# Side-chain changes in a minibinder against a LysR substrate binding domain

A leucine on a β-strand lay at the heart of the site, offering backbone hydrogen bonds as well as a nonpolar side chain. It belonged to the target, a LysR substrate binding domain protein from Gammaproteobacteria. All structures and binding effects described here came from computer prediction, and none was measured in an experiment.

Target sequence: MLKRFAPRYGGVEIELICEQSTSLIPRVETGDIDLALISRDNARQGTLLFHEPMVWVGSPQFELWREDPLPIAVYESTSQAKKSAINSLALQGRRYRVVYNSSSLAGQIAAVESGLAIAVFTQCSAPEHLTILSADHGLGPLEPMEVAVYRSRASLESKAVDHLYDLLLKTLRHSVNI

Starting binder, 70 residues: VRKSPNGLPLVKLAIDPRFTRRFGERVSARLAEIKREEGNLDSADGQAKLALRERFFAFHYEAVTGIPTR

A model of the two together, with the target as the first chain:
């Protein structure tokens, strides 16, 4: 359940919403949400900020990466993370079995922790107590996630949204590697 | 233009939790830059605007990540 915060900043109130990108994108397109930081599927969905590395993750207590077929947990059927995982395995010719399907980051973590599956995470969301699986574990590279800020058309006349949008661009789009 | 019950402009901002930590890292780095640049603002108005931006990003980072910005 999303916890709503309505902080005030410079005479503007902000309602914060935390949900997966596939839920947020249509809400931006209808104007229900003014700005969203999302994983985009195509260049029409907002302005690119950066690429987030994607990694395979497994529990250190299990050697699931040795199994054939590989037991995997995936996000919802249309997610970019699911597509990246499946494409990577296909390029390697690895057989897999989907044993868990969830649109929840917490659910993905629980499935991996319990030894039910391995899964793909954004590098920054991979829990420190879990193991990043690599070529040493027989797993190939993953396409990075395109992270974008998506702004609703309905908000284009709002100075408050303009200000926040500009701050997000200045903060998130500049190259962290330069 | 969206309004709150208090009559203030209201912005609905959303984030996918899969990159909130990366967002927080970049907000923290930006706040450190802003603090270093305070000497580049020669007026009380400039200092007030910088402090407001700093507070805005610190609050936003804490609200999204649950991690204090100190």
């Amino acid at each position: 359940m999303l916890k709503r915060f309505a902080p005030r900043y410079g005479g503007v109130e902000i309602e914060l919403i935390c949900e997966q990108s596939t839920s947020l994108i249509p809400r931006v397109e209808t104007g229900d949400i003014d700005l969203a930081l999302i994983s985009r599927d195509n260049a029409r969905q907002g302005t690119l900020l950066f690429h987030e590395p994607m990694v395979w993750v497994g529990s250190p207590q299990f050697e699931l990466w040795r199994e054939d077929p590989l037991p995997i947990a995936v996000y919802e059927s249309t997610s970019q993370a699911k597509k990246s995982a499946i494409n990577s395995l296909a390029l390697q010719g690895r057989r897999y079995r989907v044993v868990y399907n969830s649109s929840s980051l917490a659910g993905q973590i629980a499935a991996v922790e319990s030894g039910l599956a391995i899964a793909v995470f954004t590098q920054c969301s991979a829990p420190e107590h879990l193991t990043i699986l690599s070529a040493d574990h027989g797993l190939g590279p993953l396409e990075p996630m395109e992270v974008a800020v998506y702004r609703s058309r309905a908000s284009l006349e709002s100075k408050a949204v303009d200000h926040l949008y500009d701050l997000l661009l200045k903060t998130l789009r500049h190259s962290v590697n330069i | 233009v969206r309004k709150s019950p208090n009559g203030l402009p209201l912005v609905k901002l959303a984030i996918d939790p899969r990159f909130t930590r990366r967002f927080g890292e970049r907000v923290s780095a930006r706040l450190a830059e802003i603090k270093r640049e305070e000497g580049n603002l020669d007026s009380a108005d400039g200092q007030a605007k910088l402090a407001l931006r700093e507070r805005f990003f610190a609050f936003h980072y804490e609200a999204v990540t649950g991690i204090p910005t100190r």

The binder's strand, L10 to I15, paired with the target strands around E15 and L37. The following loop and first helix covered target M145, V147, F50 and L172, while the second helix reached target Y9 and L167. Each mutant was compared with the template, meaning the best design up to that point.

## L to K at position 52

Changing L to K at position 52 left the ranking about where it was. In the binder's second helix, L52 had only grazed target Y9, and the lysine found no lasting partner, so little was at stake. The starting design remained the template.

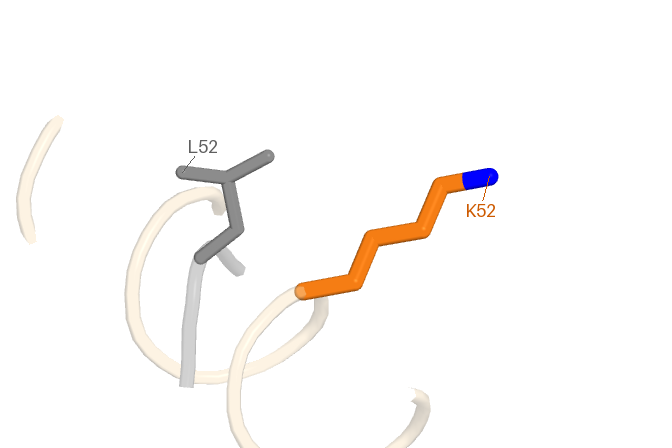
L to K at position 52, with the old binder overlaid on the new pose, the old side chain gray and the new orange; target residues, blue in close-ups, were too distant to draw. Each close-up shows one of several predicted models, with close polar atoms joined by dashes; some don't hold up in repeat predictions, and the text doesn't count them.

## L to S at position 52

The calculation was also indifferent to L to S at position 52. The small polar serine gave up the same faint contact with target Y9, which evidently contributed little. L52 stayed.

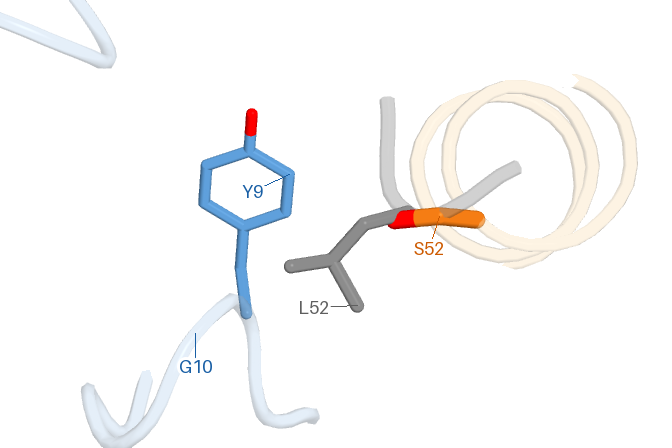
L to S at position 52, near target Y9 and G10.

## R to W at position 21

R to W at position 21 was strongly favored by the calculation. Arginine in this first-helix position had merely brushed target C124, whereas tryptophan rested against it. A broad aromatic ring probably suited the largely nonpolar cysteine better than a flexible, charged chain.

Elsewhere, binder V11 gained contact with target V12 and D34, and binder R2 settled against D34, while binder F56 left target L167. These shifts may also have mattered. This mutant became the template.

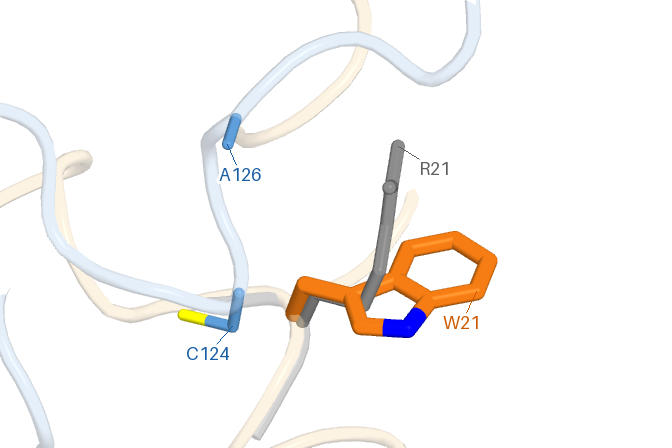
R to W at position 21, with target C124 and A126.

## F to Q at position 23

With F to Q at position 23, the design ranked far worse. The phenylalanine had reached from the first helix into a hydrophobic patch of target L37, F50, V147 and L172. Glutamine lay against target C124 instead, and the pose shifted, separating binder L8, L10 and V11 from target R8, E15 and L164, respectively. A polar amide was probably a poor match for a patch that helped seat the whole binder. F23 was kept.

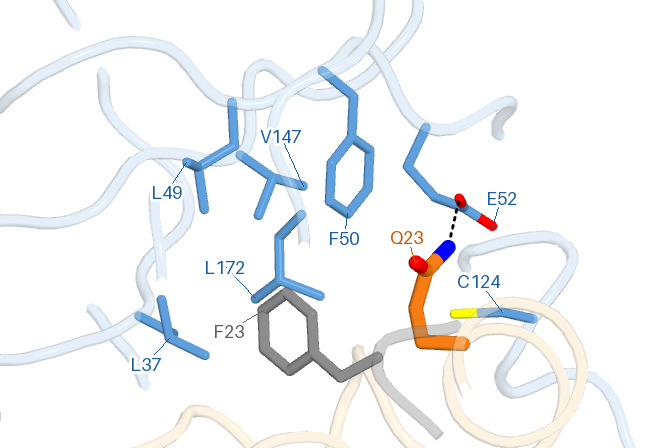
F to Q at position 23, among target L37, F50, C124, V147 and L172.

## T to R at position 69

T to R at position 69 made no appreciable difference. Neither side chain engaged the target steadily from the binder's C-terminal loop, and the change was not carried forward.

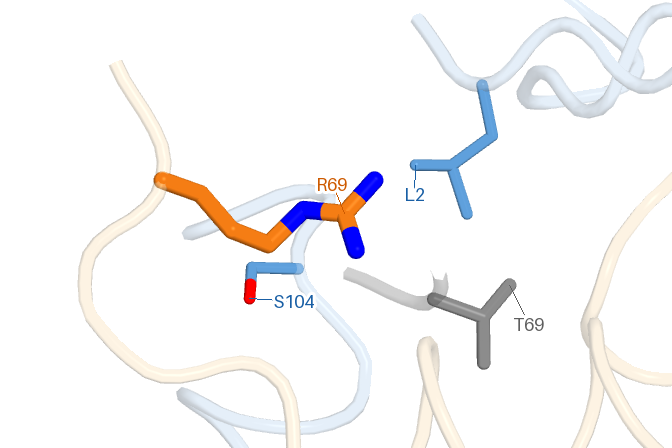
T to R at position 69, with the old binder overlaid on the new pose and target L2 and S104 drawn.

## W to F at position 21

The mutant with W to F at position 21 ranked level with the template. Phenylalanine preserved the contact with target C124, suggesting that a smaller aromatic ring sufficed. Nearby, binder F19 traded target L37 and I38 for E52 and T122. The template retained W21.

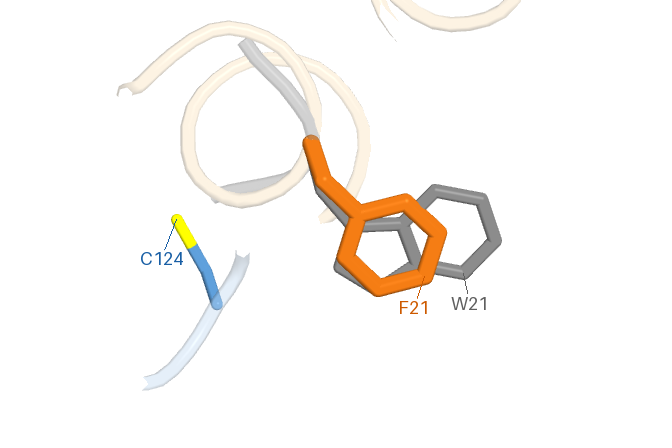
W to F at position 21, beside target C124.

## F to N at position 19

F to N at position 19 was neither favored nor disfavored. From the loop before the first helix, F19 had touched target L37, I38, S39, M145 and V147. Asparagine kept the V147 contact and hydrogen-bonded to S39, while binder R22 lost a hydrogen bond to target Q123. The bond to the serine may have offset the lost nonpolar contact. F19 remained.

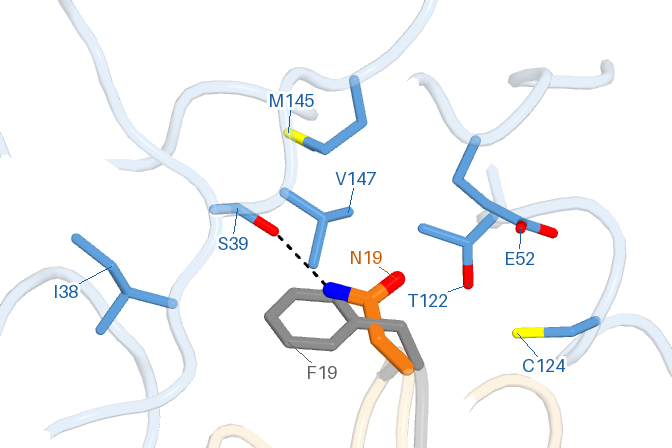
F to N at position 19, with target I38, S39, M145 and V147.

## K to L at position 49

The design ranked better after K to L at position 49. Lysine in this second-helix position had leaned on target T171, and leucine held that contact while adding target L167. A branched nonpolar side chain was plausibly easier to bury against this target helix than a charged one.

Binder A44 also met target Y9, binder D45 hydrogen-bonded to that tyrosine, and binder R18 reached target L105. In exchange, binder F56 and V64 lost their hold on target L37 and L105, respectively. The new template carried both W21 and L49.

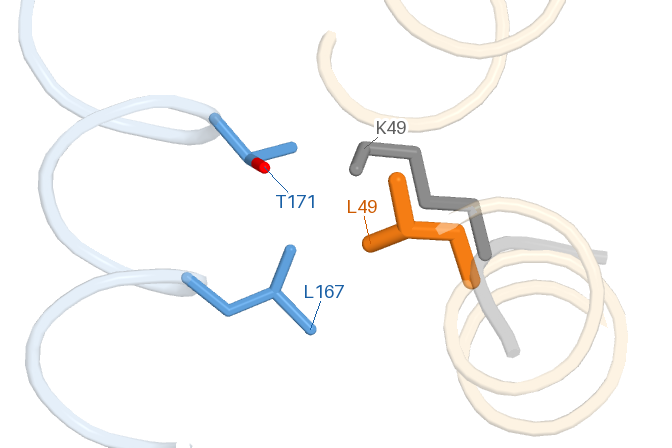
K to L at position 49, with target L167 and T171.

## V to I at position 11

V to I at position 11 produced a near tie. Both β-branched residues sat against target V12, D34, A160, V161 and L164, and the strand's backbone bonds to target E13 and E15 persisted. The extra carbon seemed to fit without adding anything useful, and V11 was kept.

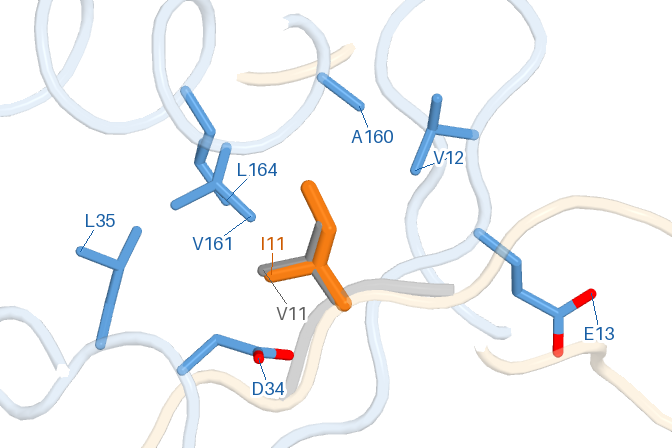
V to I at position 11, among target V12, D34, A160, V161 and L164.

## F to I at position 56

The ranking held steady after F to I at position 56, in the second helix. A glancing contact with target L37 gave way to an equally faint one with target L16. Binder L52 and F59 gained target I14 and I17, respectively, while binder L13 lost target L37. The template was unchanged.

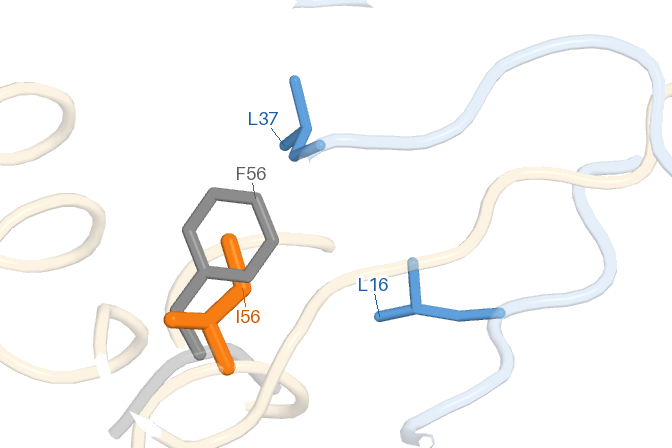
F to I at position 56, near target L16 and L37.

## F to M at position 23

F to M at position 23 ranked about the same as the template. Methionine still covered target L37, F50 and L172, although it missed V147. Set beside the glutamine result, this suggested that the patch needed nonpolar bulk but could do without a ring. F23 stayed.

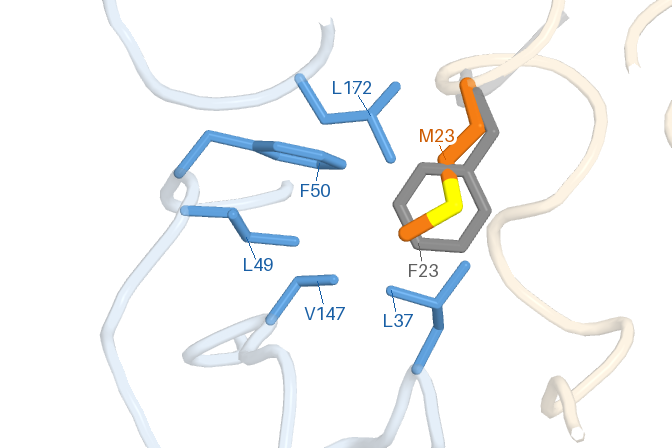
F to M at position 23, among target L37, L49, F50, V147 and L172.

## R to K at position 22

The calculation showed no real preference over R to K at position 22. Lysine reproduced this first-helix arginine's salt bridge to target E52 and its contacts with target F50 and C124. Binder W21 lost its C124 contact at no evident cost, so that contact alone may not explain the earlier gain at position 21. R22 was retained.

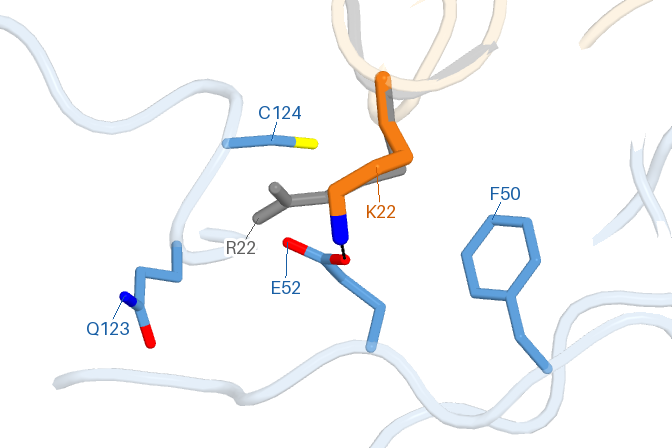
R to K at position 22, with target F50, E52, Q123 and C124.

## G to A at position 66

G to A at position 66 was essentially neutral. With or without the methyl group, this loop residue only skimmed target A106. Contacts shifted elsewhere, including a new hydrogen bond from binder R18 to the backbone of target S103, but brought no net benefit. G66 remained.

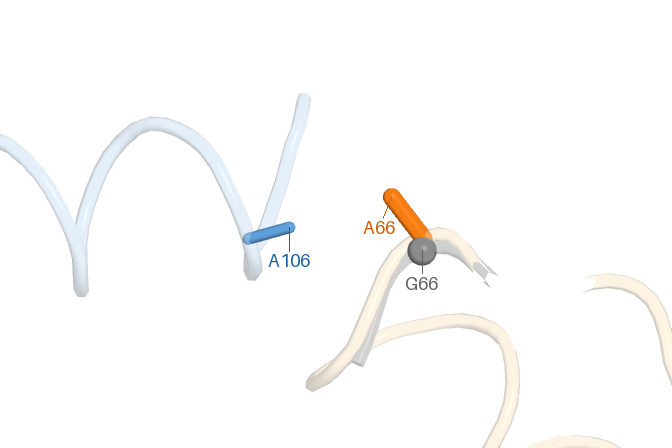
G to A at position 66, beside target A106.

## K to R at position 12

Exchanging K to R at position 12 left the design on a par with the template. Arginine kept the strand's backbone pairing and the salt bridge to target D32, adding a salt bridge to target E15 and a hydrogen bond to the D32 backbone. Such polar contacts compete with water, which may explain why they earned nothing. K12 was kept.

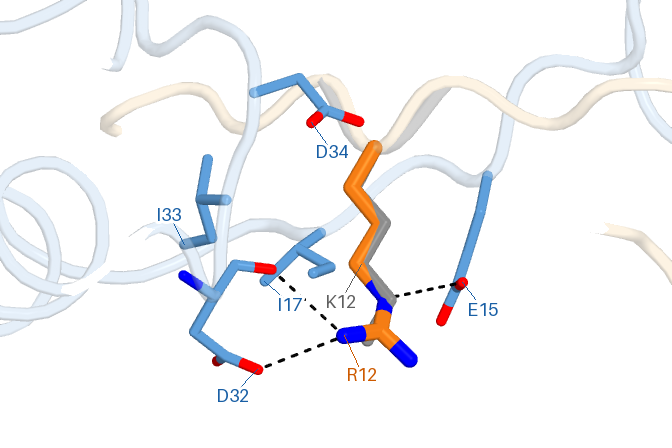
K to R at position 12, with target E15, I17, D32 and D34.

## E to Q at position 62

No clear effect followed E to Q at position 62. The change removed a negative charge from the second helix, but neither residue had a stable partner on the target. It was not adopted.

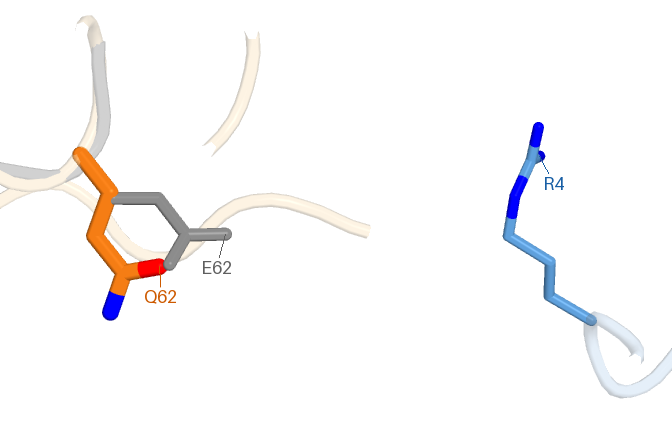
E to Q at position 62, with target R4.

## T to N at position 69

T to N at position 69 ranked alongside the template. Threonine in the terminal loop lay just within reach of target R4, and asparagine lost that marginal contact without apparent consequence. T69 stayed.

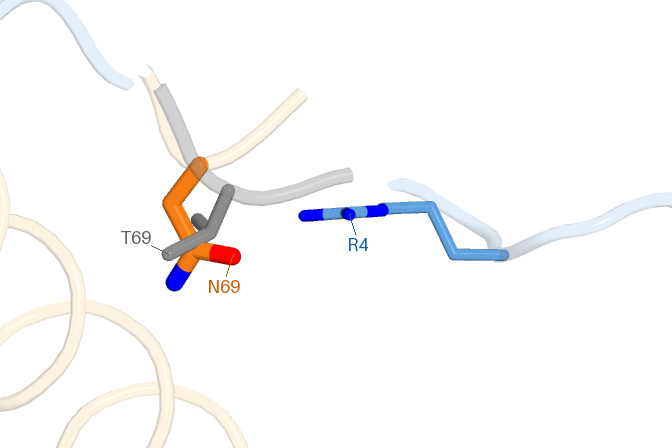
T to N at position 69, with target R4.

## The overall best design

The best design combined R to W at position 21 with K to L at position 49. It ranked far better than the start, and its interface was predicted with confidence.

Final binder: VRKSPNGLPLVKLAIDPRFTWRFGERVSARLAEIKREEGNLDSADGQALLALRERFFAFHYEAVTGIPTR

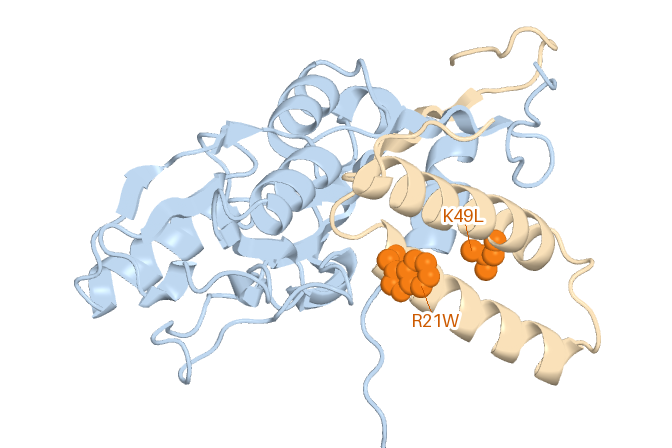
The final complex, with the target pale blue, the binder pale orange and the changed side chains W21 and L49 as orange spheres.

## What this target wanted from a binder

The modelled interface rested on backbone pairing by the binder's strand, with nonpolar V11, L13, A14 and I15 against the target. On that base, the predictions favored an aromatic residue, W or F, at position 21 beside target C124, and leucine at position 49 against target L167 and T171. They also favored a large nonpolar residue, F or M, at position 23 against target L37, F50 and L172.

Either K or R served at binder positions 12 and 22, opposite target D32 and E52. Position 11 accepted V or I, and position 19 accepted F or a hydrogen-bonding N. The changes tried at positions 52, 56, 62, 66 and 69 offered no predicted gain. The calculation argued against arginine at 21, glutamine at 23 and lysine at 49, each of which put a charged or polar group beside largely nonpolar target surface.